Q: The target is mouse D-dopachrome decarboxylase: PFVELETNLPASRIPAGLENRLCAATATILDKPEDRVSVTIRPGMTLLMNKSTEPCAHLLVSSIGVVGTAEQNRTHSASFFKFLTEELSLDQDRIVIRFFPLEAWQIGKKGTVMTFL

The starting minibinder is: SLREAQHAVTRSPAFQGLKKAIRDNLRKLESGEATLEDVEEAIGSAIAEAGRRDPAHADDFRRFRREIGRVVRTREDMLRVLRSTLDIADAA

Predicted complex (target, then binder):
Amino acid sequence: PFVELETNLPASRIPAGLENRLCAATATILDKPEDRVSVTIRPGMTLLMNKSTEPCAHLLVSSIGVVGTAEQNRTHSASFFKFLTEELSLDQDRIVIRFFPLEAWQIGKKGTVMTFL
Amino acid sequence: SLREAQHAVTRSPAFQGLKKAIRDNLRKLESGEATLEDVEEAIGSAIAEAGRRDPAHADDFRRFRREIGRVVRTREDMLRVLRSTLDIADAA
């Protein structure tokens, strides 16, 4: 899985070790091995959400086979919101999550695509 | 082929329940807690349940069960099948 957190919070307001805790949380939520999770954190972004620049965040979640339905994503969303509100001290209405189902052929690795690995 | 069947079923949302059954039965087979026959029955039942829960992929689950029956003769064959199914399921 690939997890990307974008926020207008400054880097100084990102809790230390968040990348590791987000990695572990993602592995648990998606039922994937921790060593298959890639985490990116982008603080200090310019973000406008509901016509406001108050603190907010986007989480982008990409994976094979586990983010393909509304039912799956509803469950994931509940868990990720709990994690993000606790870690970043953001209100629920300042967080948006986007899910991106991927196929093996869409992921390049080792000079090929995951279809052949 | 077995590999094609594995890729097809791991794309179904219903596979997540089967994934749990695969993990549990792999552990039991490795430890000697369950026999090959016990595991074949448990896996077959779990595959049938997954197919009922996701009718759009029911043919994929039937193919997977058929491929298992074709390739599994020994305990070691079943260990290989269960392990490789989890490896495919755990990809990105």

All structures and binding effects here are computed, not measured.

What does K19H do? The binder's Lys19, in helix 2, forms a salt bridge with target Asp31 and hydrogen-bonds to its backbone.

A: It is predicted to weaken binding, so the starting design remains the running best. The variant cannot be placed reliably on the target. Histidine, shorter and mostly neutral, probably makes a poor partner for Asp31.

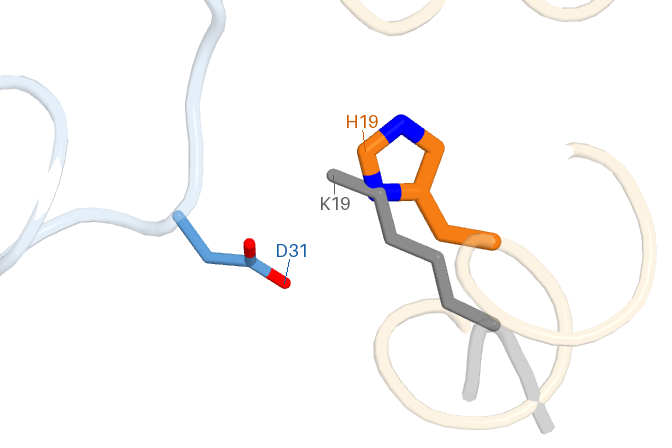
K19H beside target Asp31, with the old side chain gray, the new one orange and the target blue. Throughout, dashed lines are the polar contacts of just the one model drawn; the text follows the consensus of the predictions, so the two can differ.

Q: What about R11H+K19N+D90L? Besides Lys19, this changes binder Arg11, which lies against target Glu103 in a salt bridge, and Asp90, which touches target Pro33 and hydrogen-bonds through its backbone to Arg36.

A: This variant ranks worse and is dropped. No dependable binding arrangement emerges. Removing the salt-bridging side chains may contribute, but no single substitution can be blamed.

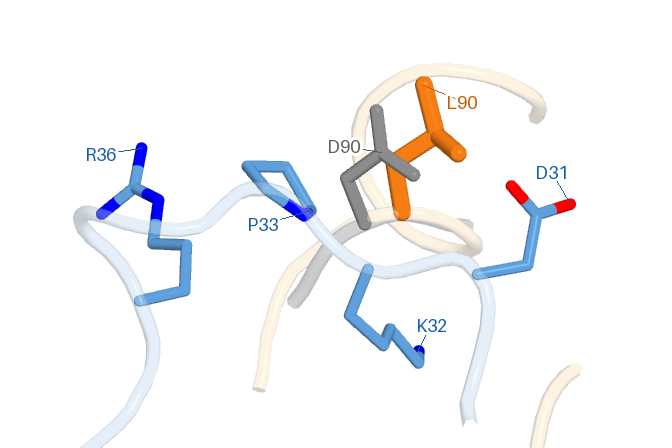
D90L with target Asp31, Lys32, Pro33 and Arg36.

Q: And T10I+R11M+I43L? In binder helix 1, Thr10 grazes target Gly65 and Arg11 pairs with Glu103, while Ile43 in helix 3 has no lasting target contact.

A: The combination is predicted to bind better and becomes the running best. Ile10 rests against target Ile64 and Met11 against Glu103, although binder Ala91 loses its backbone hydrogen bond to target Lys32. Added nonpolar contact may outweigh the lost salt bridge, but the individual contributions are unresolved.

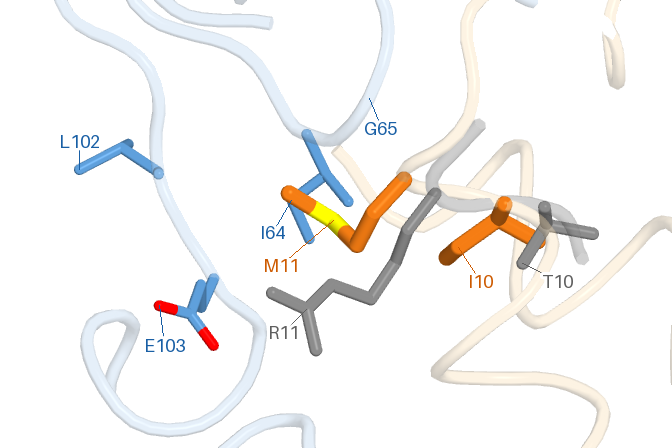
R11M and T10I with target Ile64, Gly65, Leu102 and Glu103.

Q: What happens with G17A? The binder's Gly17 sits in helix 2 without a persistent target contact.

A: It ranks slightly better and is carried forward. Ala17 makes no steady contact either, so contacts do not explain the gain. Alanine may stabilize the helix, as it often does in place of glycine.

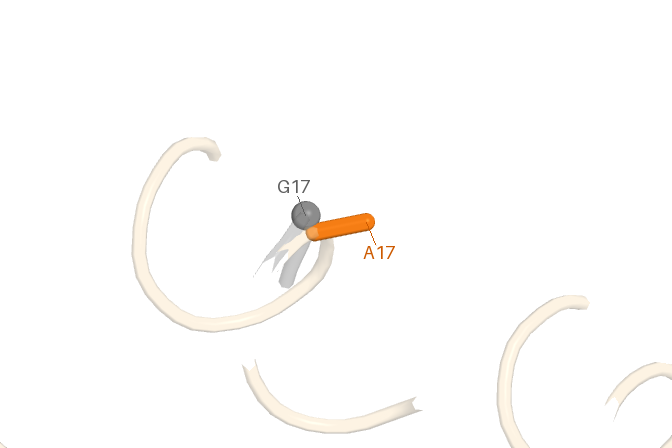
G17A, with no target residue close enough to be drawn.

Q: Binder His7, in helix 1, lightly brushes target Ala104, Met114 and Thr115. How does H7S fare?

A: The variant is expected to be a weaker binder, so His7 stays. Ser7 has no stable target contact. Binder Arg3 and Ala91 gain contacts with target Met114, but Ala92 loses its own, and Ile10 leaves target Ile64. Serine may be too short to support this part of the interface.

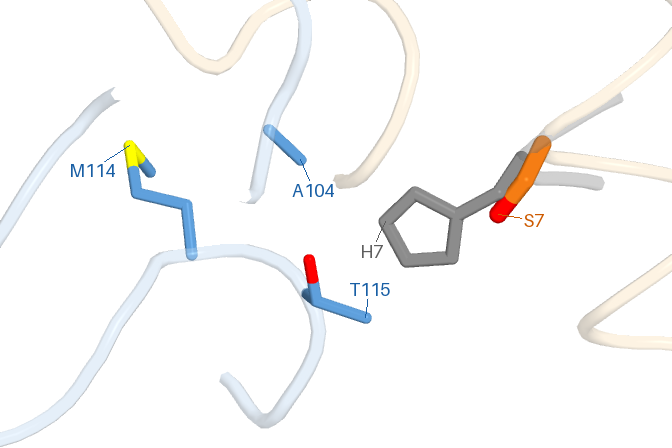
H7S with target Ala104, Met114 and Thr115.

Q: What of A92F? The binder's terminal Ala92 touches target Ile64 and Met114, and its backbone hydrogen-bonds to Ser63 and the Ile64 backbone.

A: Predicted binding is about the same, and alanine is kept. Phe92 preserves those interactions and also reaches target Phe2, Ile107 and Lys109. Elsewhere, binder Met11 meets target Gly65 and Ala91 regains its bond to Lys32, while Ile10 loses Ile64. The gains and losses may cancel.

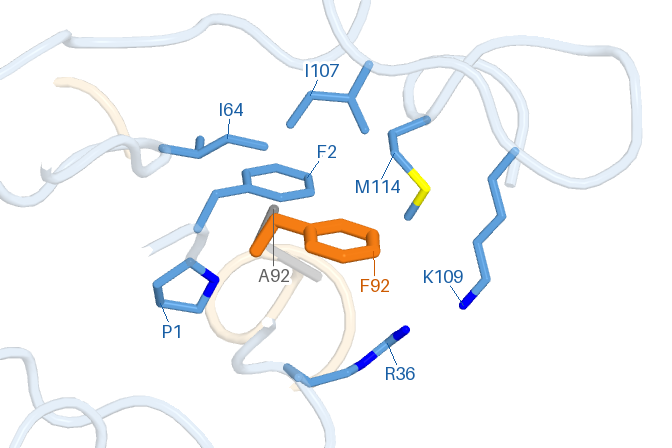
A92F with target Phe2, Ile64, Ile107, Lys109 and Met114.

Q: Binder Gln16, in helix 2, only skims target Gly65, Val66 and Gln72. What does Q16S do?

A: It is expected to reduce affinity sharply and is discarded. Ser16 holds no steady contact, and binder Ile10 loses target Ile64, though binder Met11, Lys19 and Ala91 gain contacts. Glutamine's length may help seat the helix, but the contacts hardly explain so large an effect.

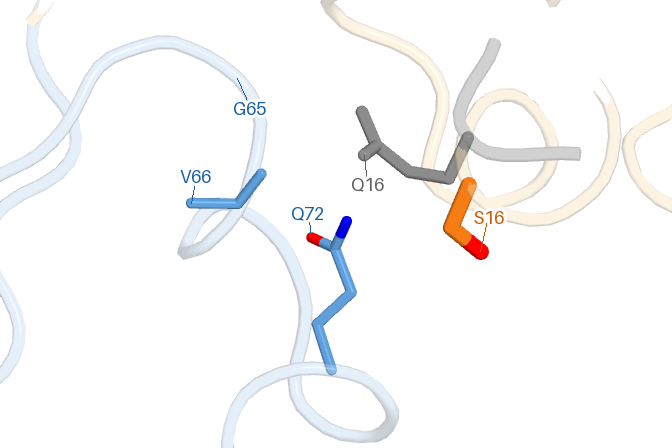
Q16S with target Gly65, Val66 and Gln72.

Q: And D90Y, where the binder's Asp90 in helix 5 leans on target Pro33?

A: That ranks worse, leaving the running best unchanged. Tyr90 still touches Pro33, binder Arg3 engages target Phe116, and binder Asp87 forms a salt bridge with target Arg36. However, Ile10 loses target Ile64 and Ala92 loses Met114, suggesting that the bulky ring shifts the binder away from useful nonpolar contacts.

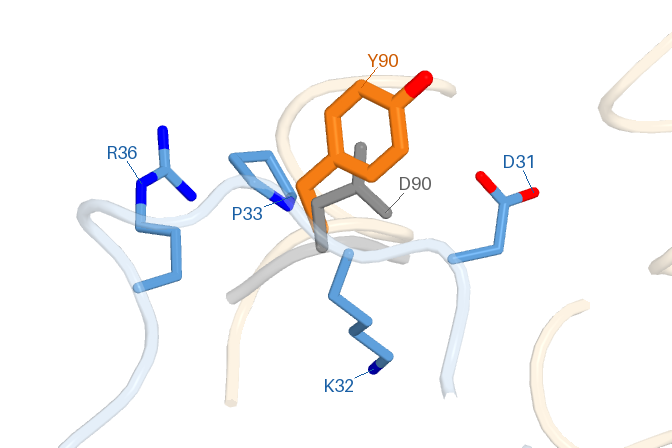
D90Y with target Asp31, Lys32, Pro33 and Arg36.

Q: How about P13L+A89E+A92Y? Binder Pro13 touches target Thr69, the Ala89 backbone hydrogen-bonds to target Lys32, and Ala92 holds target Ser63, Ile64 and Met114.

A: It is predicted to bind far worse and is set aside. Its position on the target is too uncertain to assign contacts. Added bulk or charge could be responsible, but the substitutions cannot be judged separately.

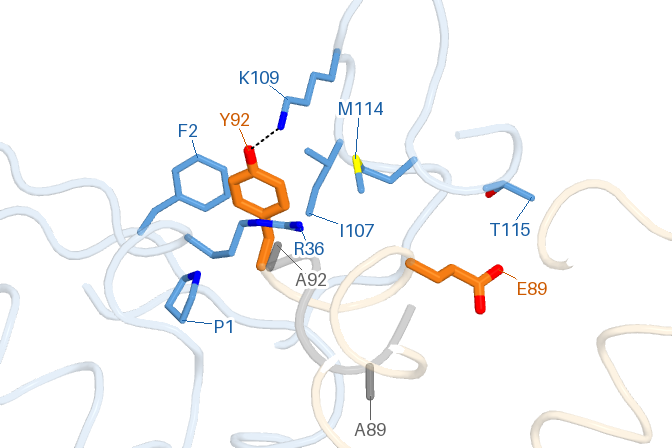
A92Y and A89E with target Phe2, Arg36, Ile107, Lys109 and Met114.

Q: What if P13S alone replaces that helix 2 proline next to target Thr69?

A: This is predicted to weaken binding, so Pro13 stays. Ser13 touches target Gln72 instead, and binder Asp87 gains a salt bridge with target Arg36. Proline's rigid ring may both shape the helix and fit Thr69 better.

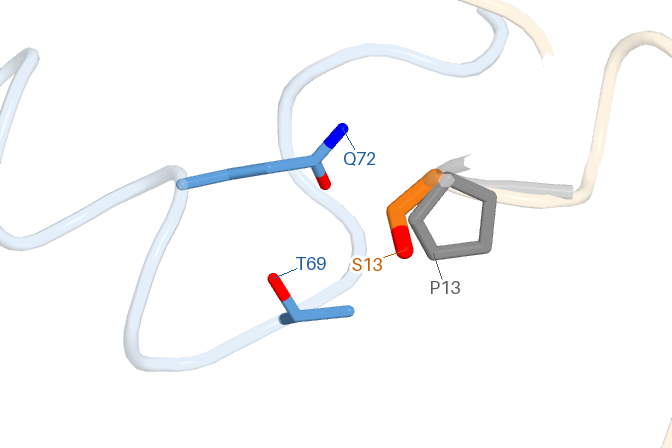
P13S with target Thr69 and Gln72.

Q: What about R3F+M11H+A91W? Binder Arg3 hydrogen-bonds to the backbone of target Leu117. Met11 now only grazes target Ile64, Gly65, Leu102 and Glu103, and Ala91 brushes target Arg36 and Met114.

A: The variant ranks far worse and is not kept. No trustworthy complex is predicted. Phenylalanine cannot supply arginine's side-chain hydrogen bond and tryptophan may crowd the interface, though any of the substitutions could be at fault.

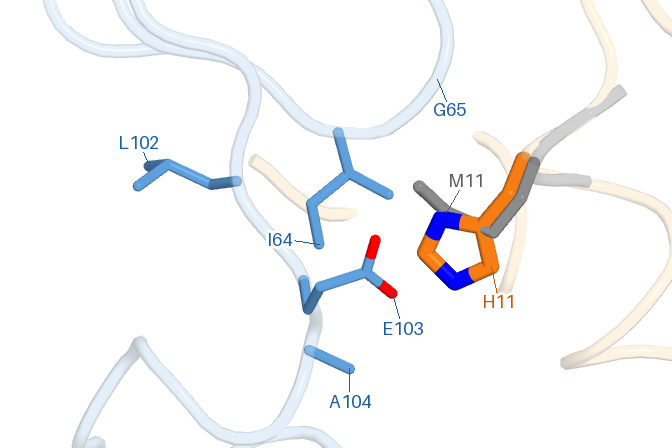
M11H with target Ile64, Gly65, Leu102, Glu103 and Ala104.

Q: And A91Q, at that same helix 5 alanine beside target Arg36 and Met114?

A: It is expected to enhance affinity and joins the running best. Gln91 lies against target Met114 and hydrogen-bonds to its backbone. The flexible amide side chain probably reaches a polar partner that alanine's methyl group cannot use.

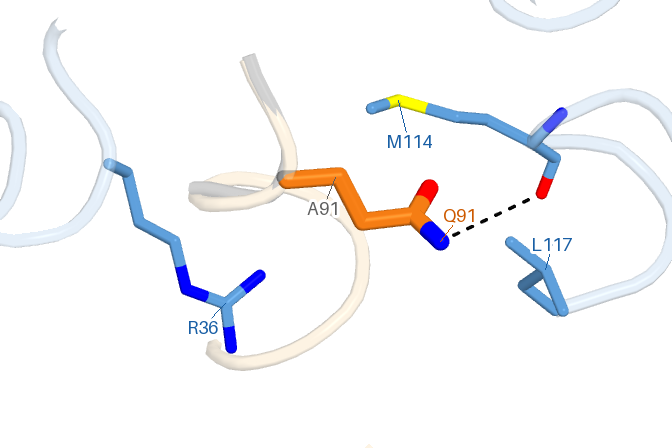
A91Q with target Arg36, Met114 and Leu117.

Q: Binder His7 now rests against target Thr115. What does H7S do in this setting?

A: Here it is predicted to bind far worse, and histidine is retained. Ser7 has no lasting contact, and binder Ile10 and Met11 lose target Ile64 and Glu103. Binder Gln91 gains a backbone bond to target Lys32 and Ala92 reaches Phe2, without compensating. Histidine plausibly helps hold helix 1 in place.

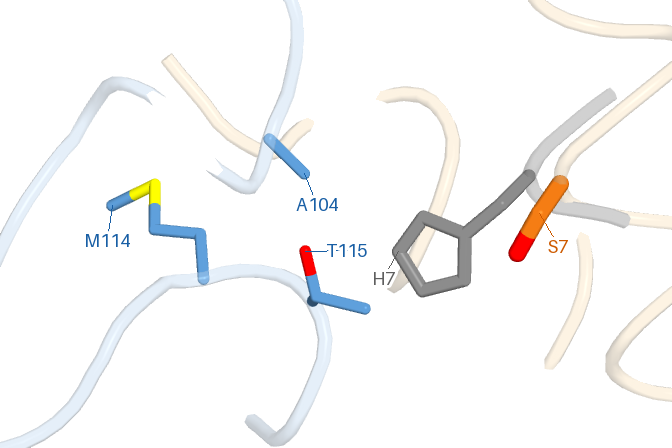
H7S with target Ala104, Met114 and Thr115.

Q: How does M11T fare, given that binder Met11 lies against target Glu103?

A: A weaker binder is expected, so Met11 stays. Thr11 makes only glancing contact with target Gly65 and Glu103. Binder Gln16 engages target Gly65 and Val66, but binder Lys19 approaches the similarly charged target Lys32. Shorter reach and that repulsion may both matter.

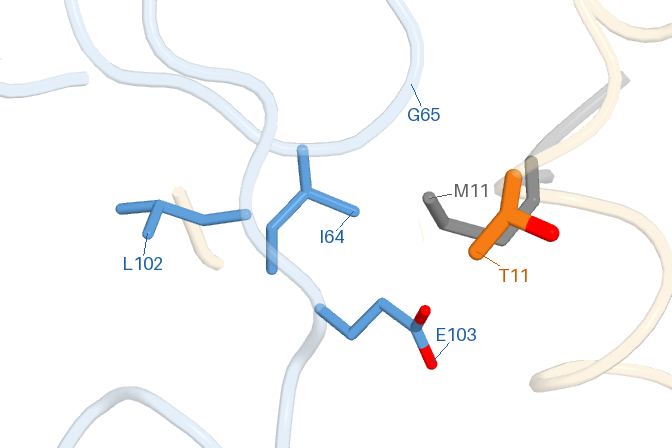
M11T with target Ile64, Gly65, Leu102 and Glu103.

Q: What about H7T+Q91F+A92F? Binder His7 touches target Thr115, Gln91 bonds to target Met114, and Ala92 holds target Ser63, Ile64 and Met114.

A: Together they are expected to reduce affinity greatly, and none is kept. Thr7 has no steady contact. Phe91 touches Met114 without the hydrogen bond, though its backbone bonds to target Lys32, and Phe92 reaches target Phe2, Ile107 and Lys109. Binder Arg3 loses its bond to target Thr115, and Ile10 loses Ile64. A loosened helix 1 may contribute, but no substitution is isolated here.

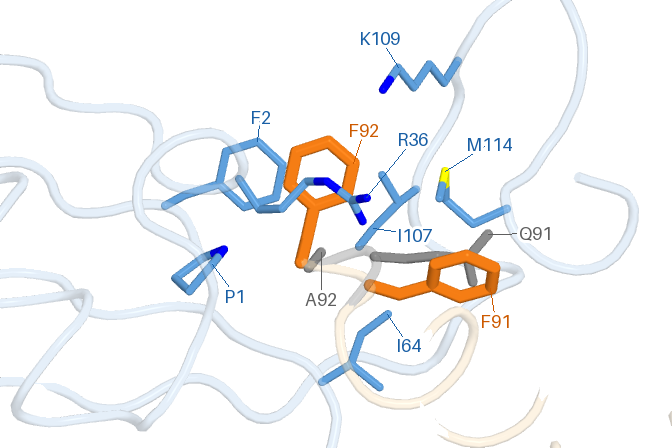
A92F and Q91F with target Phe2, Ile64, Ile107, Lys109 and Met114.

Q: Which design is best overall?

A: The one carrying T10I+R11M+G17A+I43L+A91Q. It is predicted to bind far better than the start, with moderate confidence in its modelled interface.

Its sequence is: SLREAQHAVIMSPAFQALKKAIRDNLRKLESGEATLEDVEEALGSAIAEAGRRDPAHADDFRRFRREIGRVVRTREDMLRVLRSTLDIADQA

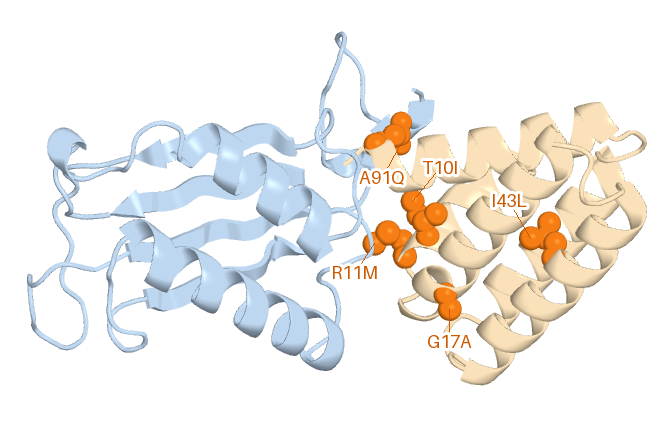
The final complex, with the target pale blue, the binder pale orange and side chains that differ from the start as orange spheres.

Q: What does this target want from a binder?

A: The predictions favor a helix 1 with His7 against target Thr115 and sizeable nonpolar side chains, Ile10 and Met11, against target Ile64 and Glu103, although those two arrived together with Leu43. In binder helix 2, they favor rigid Pro13 by target Thr69, the long polar Gln16 and, slightly, Ala17, with positive Lys19 and Arg23 facing target Asp31.

At the binder's other end, they favor Asp90 by target Pro33 and an amide at position 91 that bonds to the target's Met114 backbone. Binder Ala89 and Ala92 supply backbone hydrogen bonds to target Lys32, Ser63 and Ile64, and alanine suffices at 92.

The predictions argue against shortening binder residues 7, 16 or 19, putting threonine at 11, or replacing Pro13. Aromatic rings at positions 90 to 92 bring no predicted gain in any variant tried, even where they add contacts.